Biochemist: A lone tryptophan sits among the leucines and arginines of this site on the flagellar protein FlgN, from a Planctomycetaceae bacterium.

The target is: MSHPHRSESTDHRHQPEHSDLARMAIDVARLCTEWLNEEETFQKQFQQLLGRLSKESPFRNRAPAVNSSQLLQLTEQRQELRKQLSLCRSALGRLFDRDADQVQLTELEGLLSDATQFAFRERRLRVAELLEMNRKQLRSVEVKLSFSNVCVTTLLNDLLGQSGFPAGYGADGRQSVTAHDNTLHAVS

The starting minibinder is: RDDFDFFDDDEDDYLLEFIIELFADANEQLSVLYEIVDQAKDDGDYDVLVRVLKRFVAKFKRSSPSL

Backbone model:
Amino acid sequence: MSHPHRSESTDHRHQPEHSDLARMAIDVARLCTEWLNEEETFQKQFQQLLGRLSKESPFRNRAPAVNSSQLLQLTEQRQELRKQLSLCRSALGRLFDRDADQVQLTELEGLLSDATQFAFRERRLRVAELLEMNRKQLRSVEVKLSFSNVCVTTLLNDLLGQSGFPAGYGADGRQSVTAHDNTLHAVS
Amino acid sequence: RDDFDFFDDDEDDYLLEFIIELFADANEQLSVLYEIVDQAKDDGDYDVLVRVLKRFVAKFKRSSPSL
């Protein structure tokens, strides 16, 4: 009923090339959705960890609430997320025939149907908001831990009669390991 | 803004690794401090215990945790 003759060309809606591109876009969107789901799972776990870290007092407990096993798991999950992100970039690069470093998720969204585009965008924005919240909390935890480490380091230097090393605090933990080993065994 | 570059930020990896190491360093420093306090307690070294207590009180005044 809705398709009267128009003396026009054949039905272009069934050309294989357009169907292949649409299928490729759907396949890439599934890959990116899988990555975004795992990113969301990680960020929720990370949010809980950051909450525990921000509540922990440096002078309150001798046993920390967060252990090495939990930290190792976060590190392994983060490495896997970087691999998945890289796969998503490569898939988008192939889809658009462009360098993987120059493609954007919003360009993929432009190839999706209205319903699929809406669901994909809502997921991307939800995960981005969670990531941004965790970035802010992570910086807050970093500031708190840095202040605590300065306080403890200053006290340890006073108790051991050593002048502190006034050059800033190293991120690599070299200062802590050196102080522990040398201080406990050195009688000076 | 909410694009690949937003999610693929190397600074996030460095900050996470820094926080993990900073937390491990804090735990080691506190372990050393608690050993010193325990030794001072066993030896009856009142000056060490007073110094630790003064630092603890000063930190609480600044942080003012609610009960």

Structural biologist: Every structure and effect here is computed, and none comes from a binding measurement. Each step edits the parent, the best binder so far, and is compared with it.

Biochemist: What does A26N+F56Y do?

Structural biologist: Predicted affinity rises, making this the parent. Unlike alanine, binder N26 hydrogen-bonds to target R60 and S148, while ring 56 moves from target F59 to C151, T154 and L155. The pose also shifts, and neither edit can take sole credit.

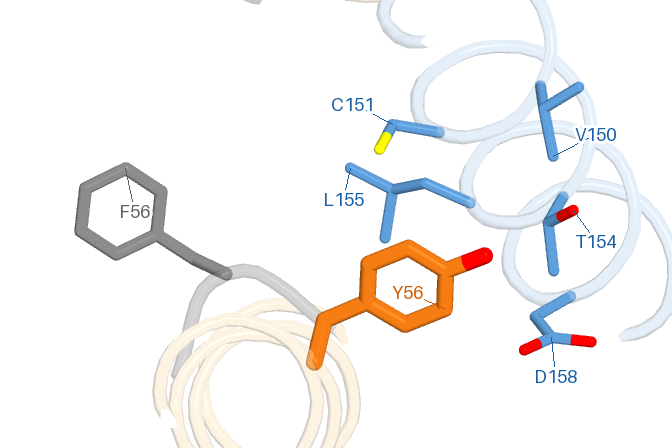
F56Y near target C151, T154 and L155, with the old side chain overlaid in gray, the new in orange and target residues in blue. In every panel, a dashed line is a polar contact in that particular model; the description keeps to bonds found in a majority of the models.

Biochemist: And L33Y+V48A?

Structural biologist: Predicted affinity is about level, so the parent stays. The tyrosine keeps target F59 and L155 but loses L156, and the alanine only grazes target Q162.

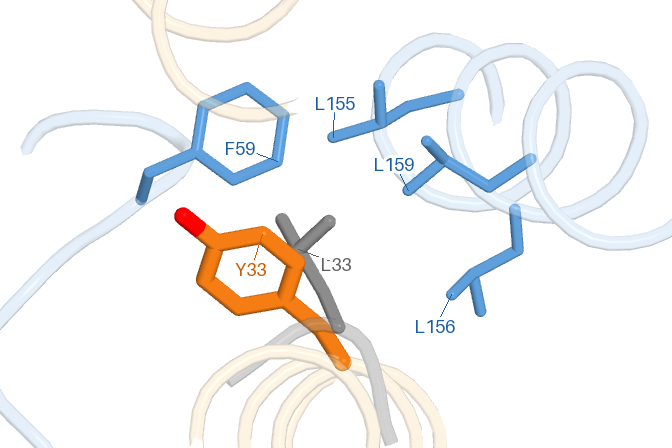
L33Y beside target F59, L155 and L156.

Biochemist: What about D8M+D9R+I19V+Q39A?

Structural biologist: The predicted effect is positive, and all are kept. Methionine stays against target L85 without the aspartate's salt bridge to R82. Arginine lies along target R135 despite their like charges, valine retains L138 and E142, and alanine meets P166. Binder D12 gains a salt bridge to target R78, which may contribute.

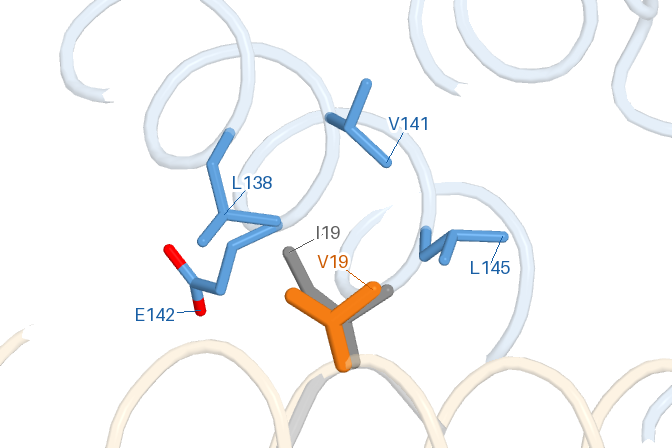
I19V beside target L138 and E142.

Biochemist: How does F6Y+L33I fare?

Structural biologist: It is predicted to be neutral and is not adopted. The tyrosine adds hydrogen bonds to target E132 and the A128 backbone, and the isoleucine reaches target L159. Such bonds may merely replace those made with water.

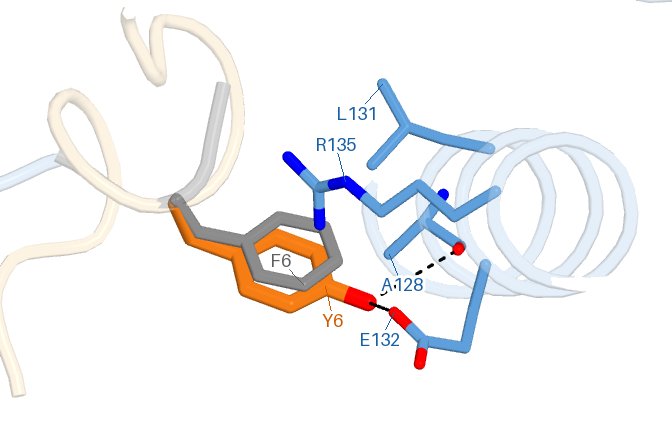
F6Y with target A128, L131 and E132.

Biochemist: And lengthening an acid, with D13E?

Structural biologist: Predicted affinity hardly moves, so binder D13 stays. Aspartate pairs with target R78 and R82, whereas glutamate keeps only R78, apparently at little cost.

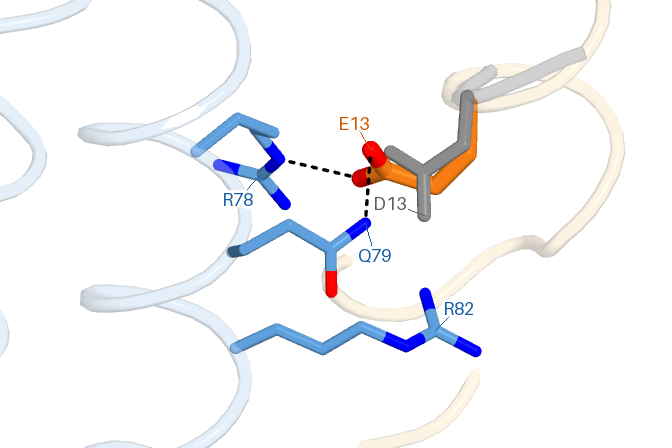
D13E near target R78 and R82.

Biochemist: What comes of L53N, in the binder's third helix?

Structural biologist: It is expected to help, and joins the parent. Leucine touches target L155, while asparagine has no lasting partner, so local contacts don't explain it. The benefit may be indirect, since binder N26 gains a backbone hydrogen bond to target N149.

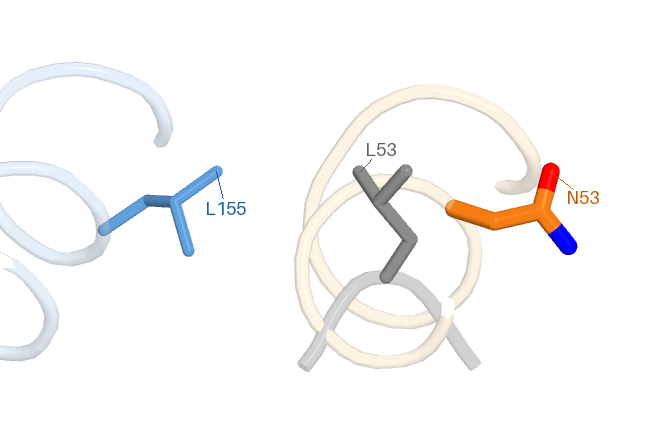
L53N beside target L155.

Biochemist: And F23Y+Q29K, in the second helix?

Structural biologist: Predicted affinity is higher, and both carry forward. The ring stays among target L53, V66, L71 and L145, now hydrogen-bonding to E56 and the backbone of A65 and V66. Lysine keeps target V152 and L156 and adds a hydrogen bond to T153. Both plausibly suit nonpolar patches with polar rims.

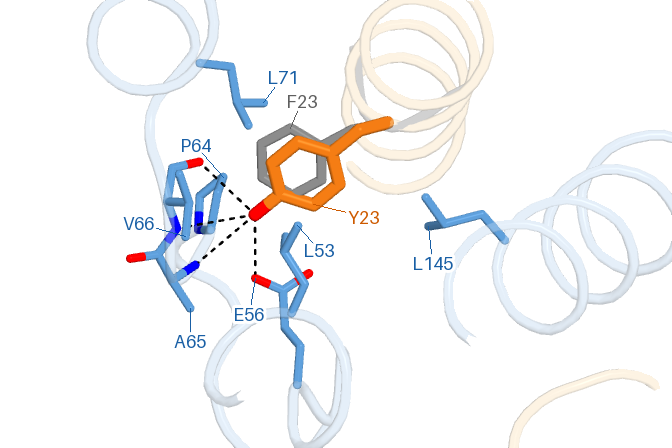
F23Y among target L53, E56, A65, V66, L71 and L145.

Biochemist: What happens with F6L+I20V?

Structural biologist: Predicted affinity falls, so the parent stands. Leucine holds target A128 but loses the ring's contacts with L131 and E132, while valine still meets L71. That suggests the missing ring matters, though this step doesn't isolate it.

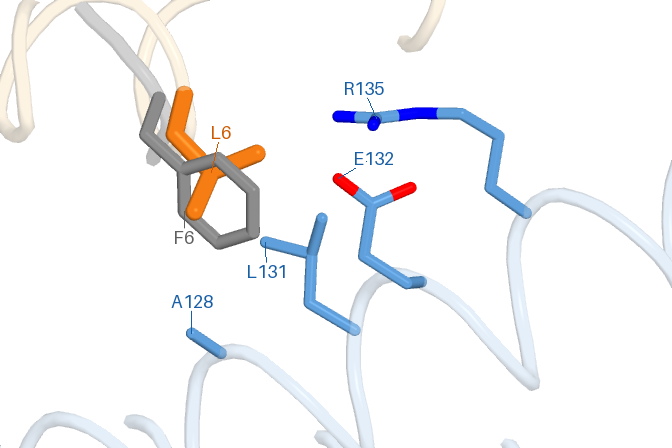
F6L with target A128, L131 and E132.

Biochemist: And E28N+D38T?

Structural biologist: The predicted effect is negative, and neither is kept. Binder position 28 has no steady partner either way. Threonine gives up the aspartate's salt bridge to target R62, the likelier cause.

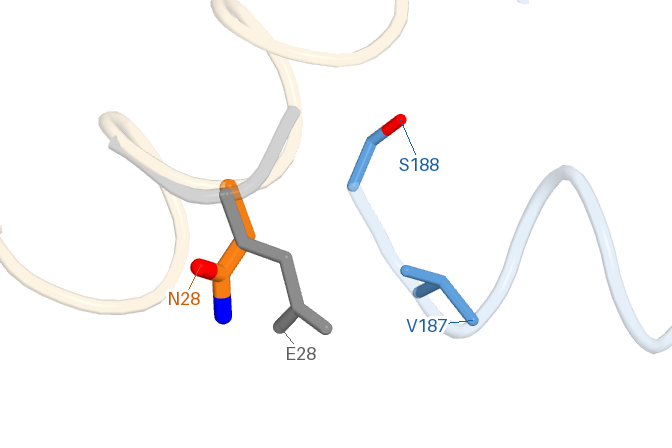
E28N with target V187 and S188.

Biochemist: How about R9K+Y34W?

Structural biologist: The pair is expected to hurt and is dropped. Tryptophan retains target R62 but loses P58 and F59, including tyrosine's hydrogen bond to the P58 backbone. Lysine remains by target R135, without the backbone hydrogen bond to R82. Either loss could matter.

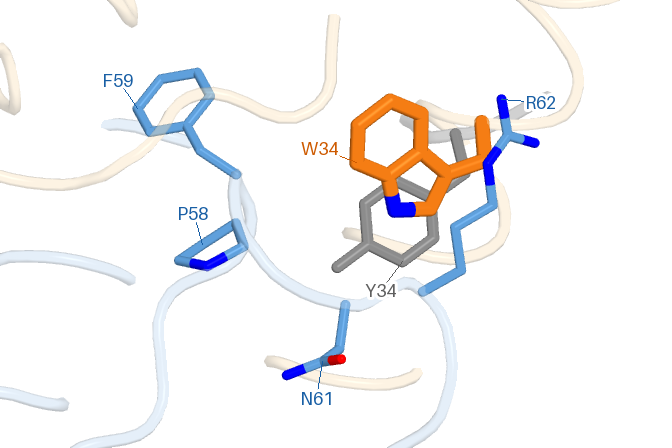
Y34W near target P58, F59 and R62.

Biochemist: What does D12E+E35Y give?

Structural biologist: Lower predicted affinity, so the parent remains. Binder E12 preserves the salt bridges to target R78 and R135, and position 35 loses only a glancing touch on target H180. These contacts leave the result unexplained.

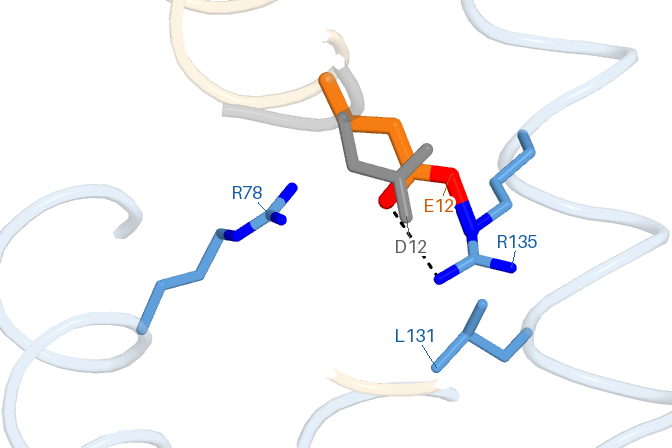
D12E with target R78 and R135.

Biochemist: And E11D+L16E+V32N+V37Y?

Structural biologist: Predicted affinity falls, and the set is discarded. Glutamate replaces a leucine lying against target F46 and L138. It gains target Q43 and R78 as partners, but a charge beside those nonpolar residues and acidic E39 is probably costly. The other edits and a shifted pose make blame uncertain.

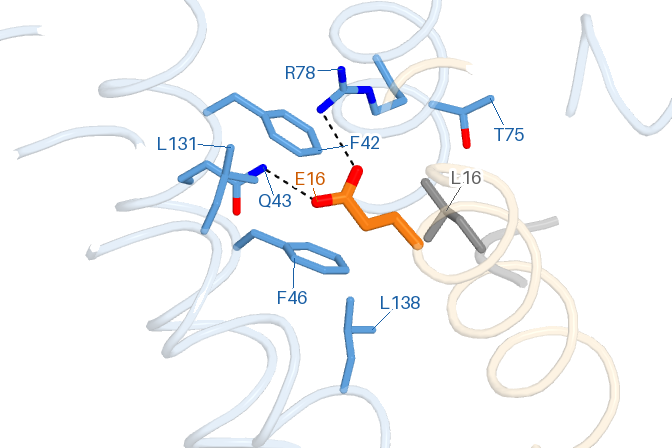
L16E among target Q43, F46, R78 and L138.

Biochemist: What about R9W+F18Y?

Structural biologist: The predicted effect is negative, so neither stays. Tryptophan leaves target R135 for E39, R78, L85 and L131, while ring 18 remains on E142. The pose shifts and binder F4 loses target L85, C88 and R89, so the added bulk may displace the first helix.

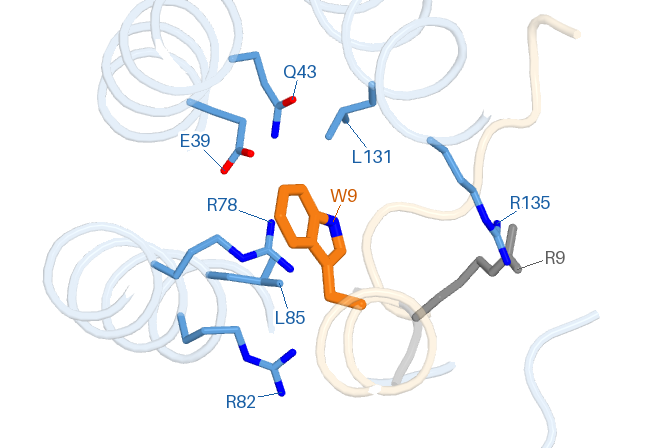
R9W among target E39, R78, L85 and L131.

Biochemist: And L30R by itself?

Structural biologist: It is expected to hurt, so leucine is retained. Arginine keeps target P58 and adds a salt bridge to E56 and a hydrogen bond to the N61 backbone. However, binder K29 and L33 lose target V152, and stripping water from the charge may cost more than the new bonds repay.

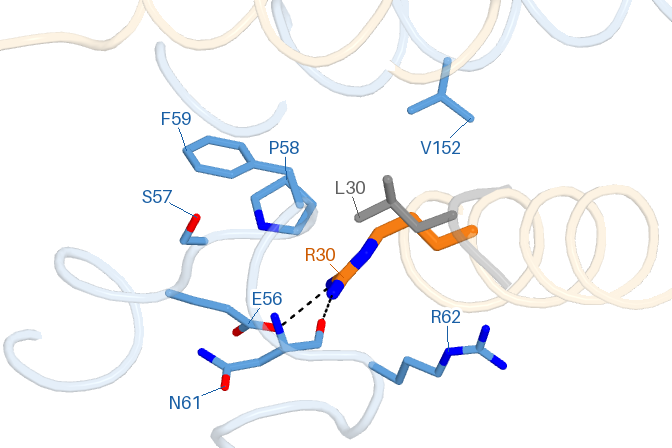
L30R near target E56, P58 and N61.

Biochemist: How does D2S+F6I+M8Q+A39G do?

Structural biologist: Predicted affinity is lower, and none is adopted. Serine gains a hydrogen bond to the target's V103 backbone, but isoleucine only brushes target A128 and L131, again suggesting a ring fits better. Glutamine loses target R82 and S86, and glycine may loosen the binder's helix.

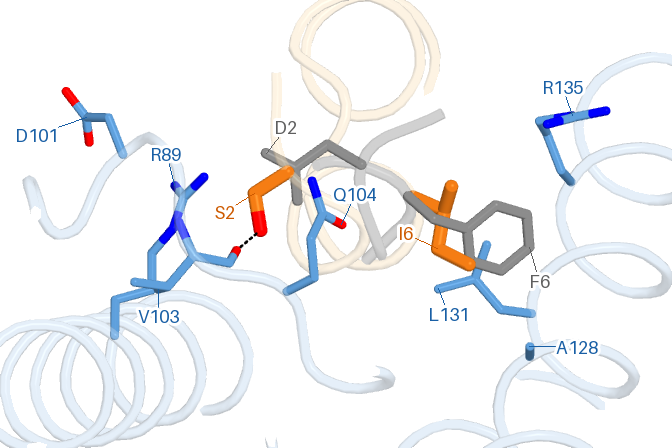
F6I and D2S with target V103, Q104, A128 and L131.

Biochemist: What does Y56W change?

Structural biologist: Predicted affinity falls, so tyrosine stays. Tryptophan still covers target P58, F59 and V152 but loses C151 and the hydrogen bond to S148. Tyrosine's size and hydroxyl seem better matched here.

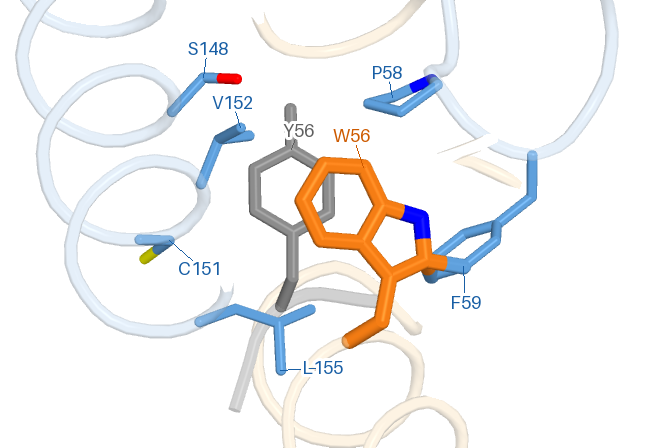
Y56W among target P58, F59, S148, C151 and V152.

Biochemist: And D45I, in a binder loop?

Structural biologist: The predicted effect is negative, and the parent holds. The edit removes a like-charge approach to target D172, but isoleucine finds no steady partner and the pose shifts. Local contacts offer no clear reason.

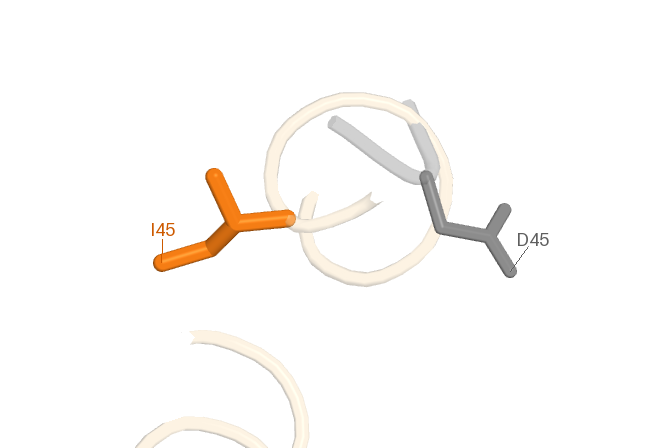
D45I, with the old binder laid onto the new pose.

Biochemist: Which design is best overall?

Structural biologist: The one carrying D8M+D9R+I19V+F23Y+A26N+Q29K+Q39A+L53N+F56Y. Its predicted affinity is far higher than the starting binder's, and its interface is modelled with confidence.

Its sequence is: RDDFDFFMRDEDDYLLEFVIELYADNNEKLSVLYEIVDAAKDDGDYDVLVRVNKRYVAKFKRSSPSL

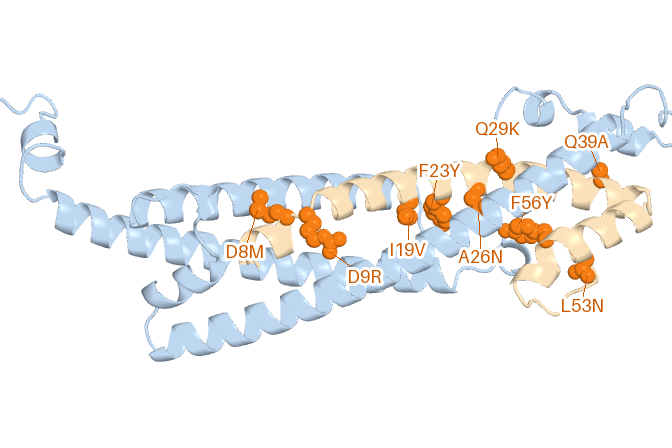
The final complex, with the target pale blue, the binder pale orange and the edited side chains as orange spheres.

Biochemist: So what does this target want from a binder?

Structural biologist: The predictions favor an aromatic first helix, with binder F4 against target L85 and L92, F7 against target W35, and a ring at position 6 over target A128 and L131. They favor acids facing arginines: binder D5, D10, D12 and D13 around target R78, R82, R89 and R135, and binder D38 at target R62.

Further along the binder, they prefer nonpolar side chains at 16 and 30, and tyrosines that both pack and hydrogen-bond at 23, 34 and 56. Binder N26 and K29 supply polar partners for target S148, N149 and T153, while binder position 33 tolerates several large hydrophobic residues.

On the binder, they discourage arginine at 30, tryptophan at 56 and isoleucine at 45. Less certainly, because these edits come in groups, they also disfavor aliphatic residues at 6, an acid at 16, tryptophan at 9 or 34, and losing the acid at 38.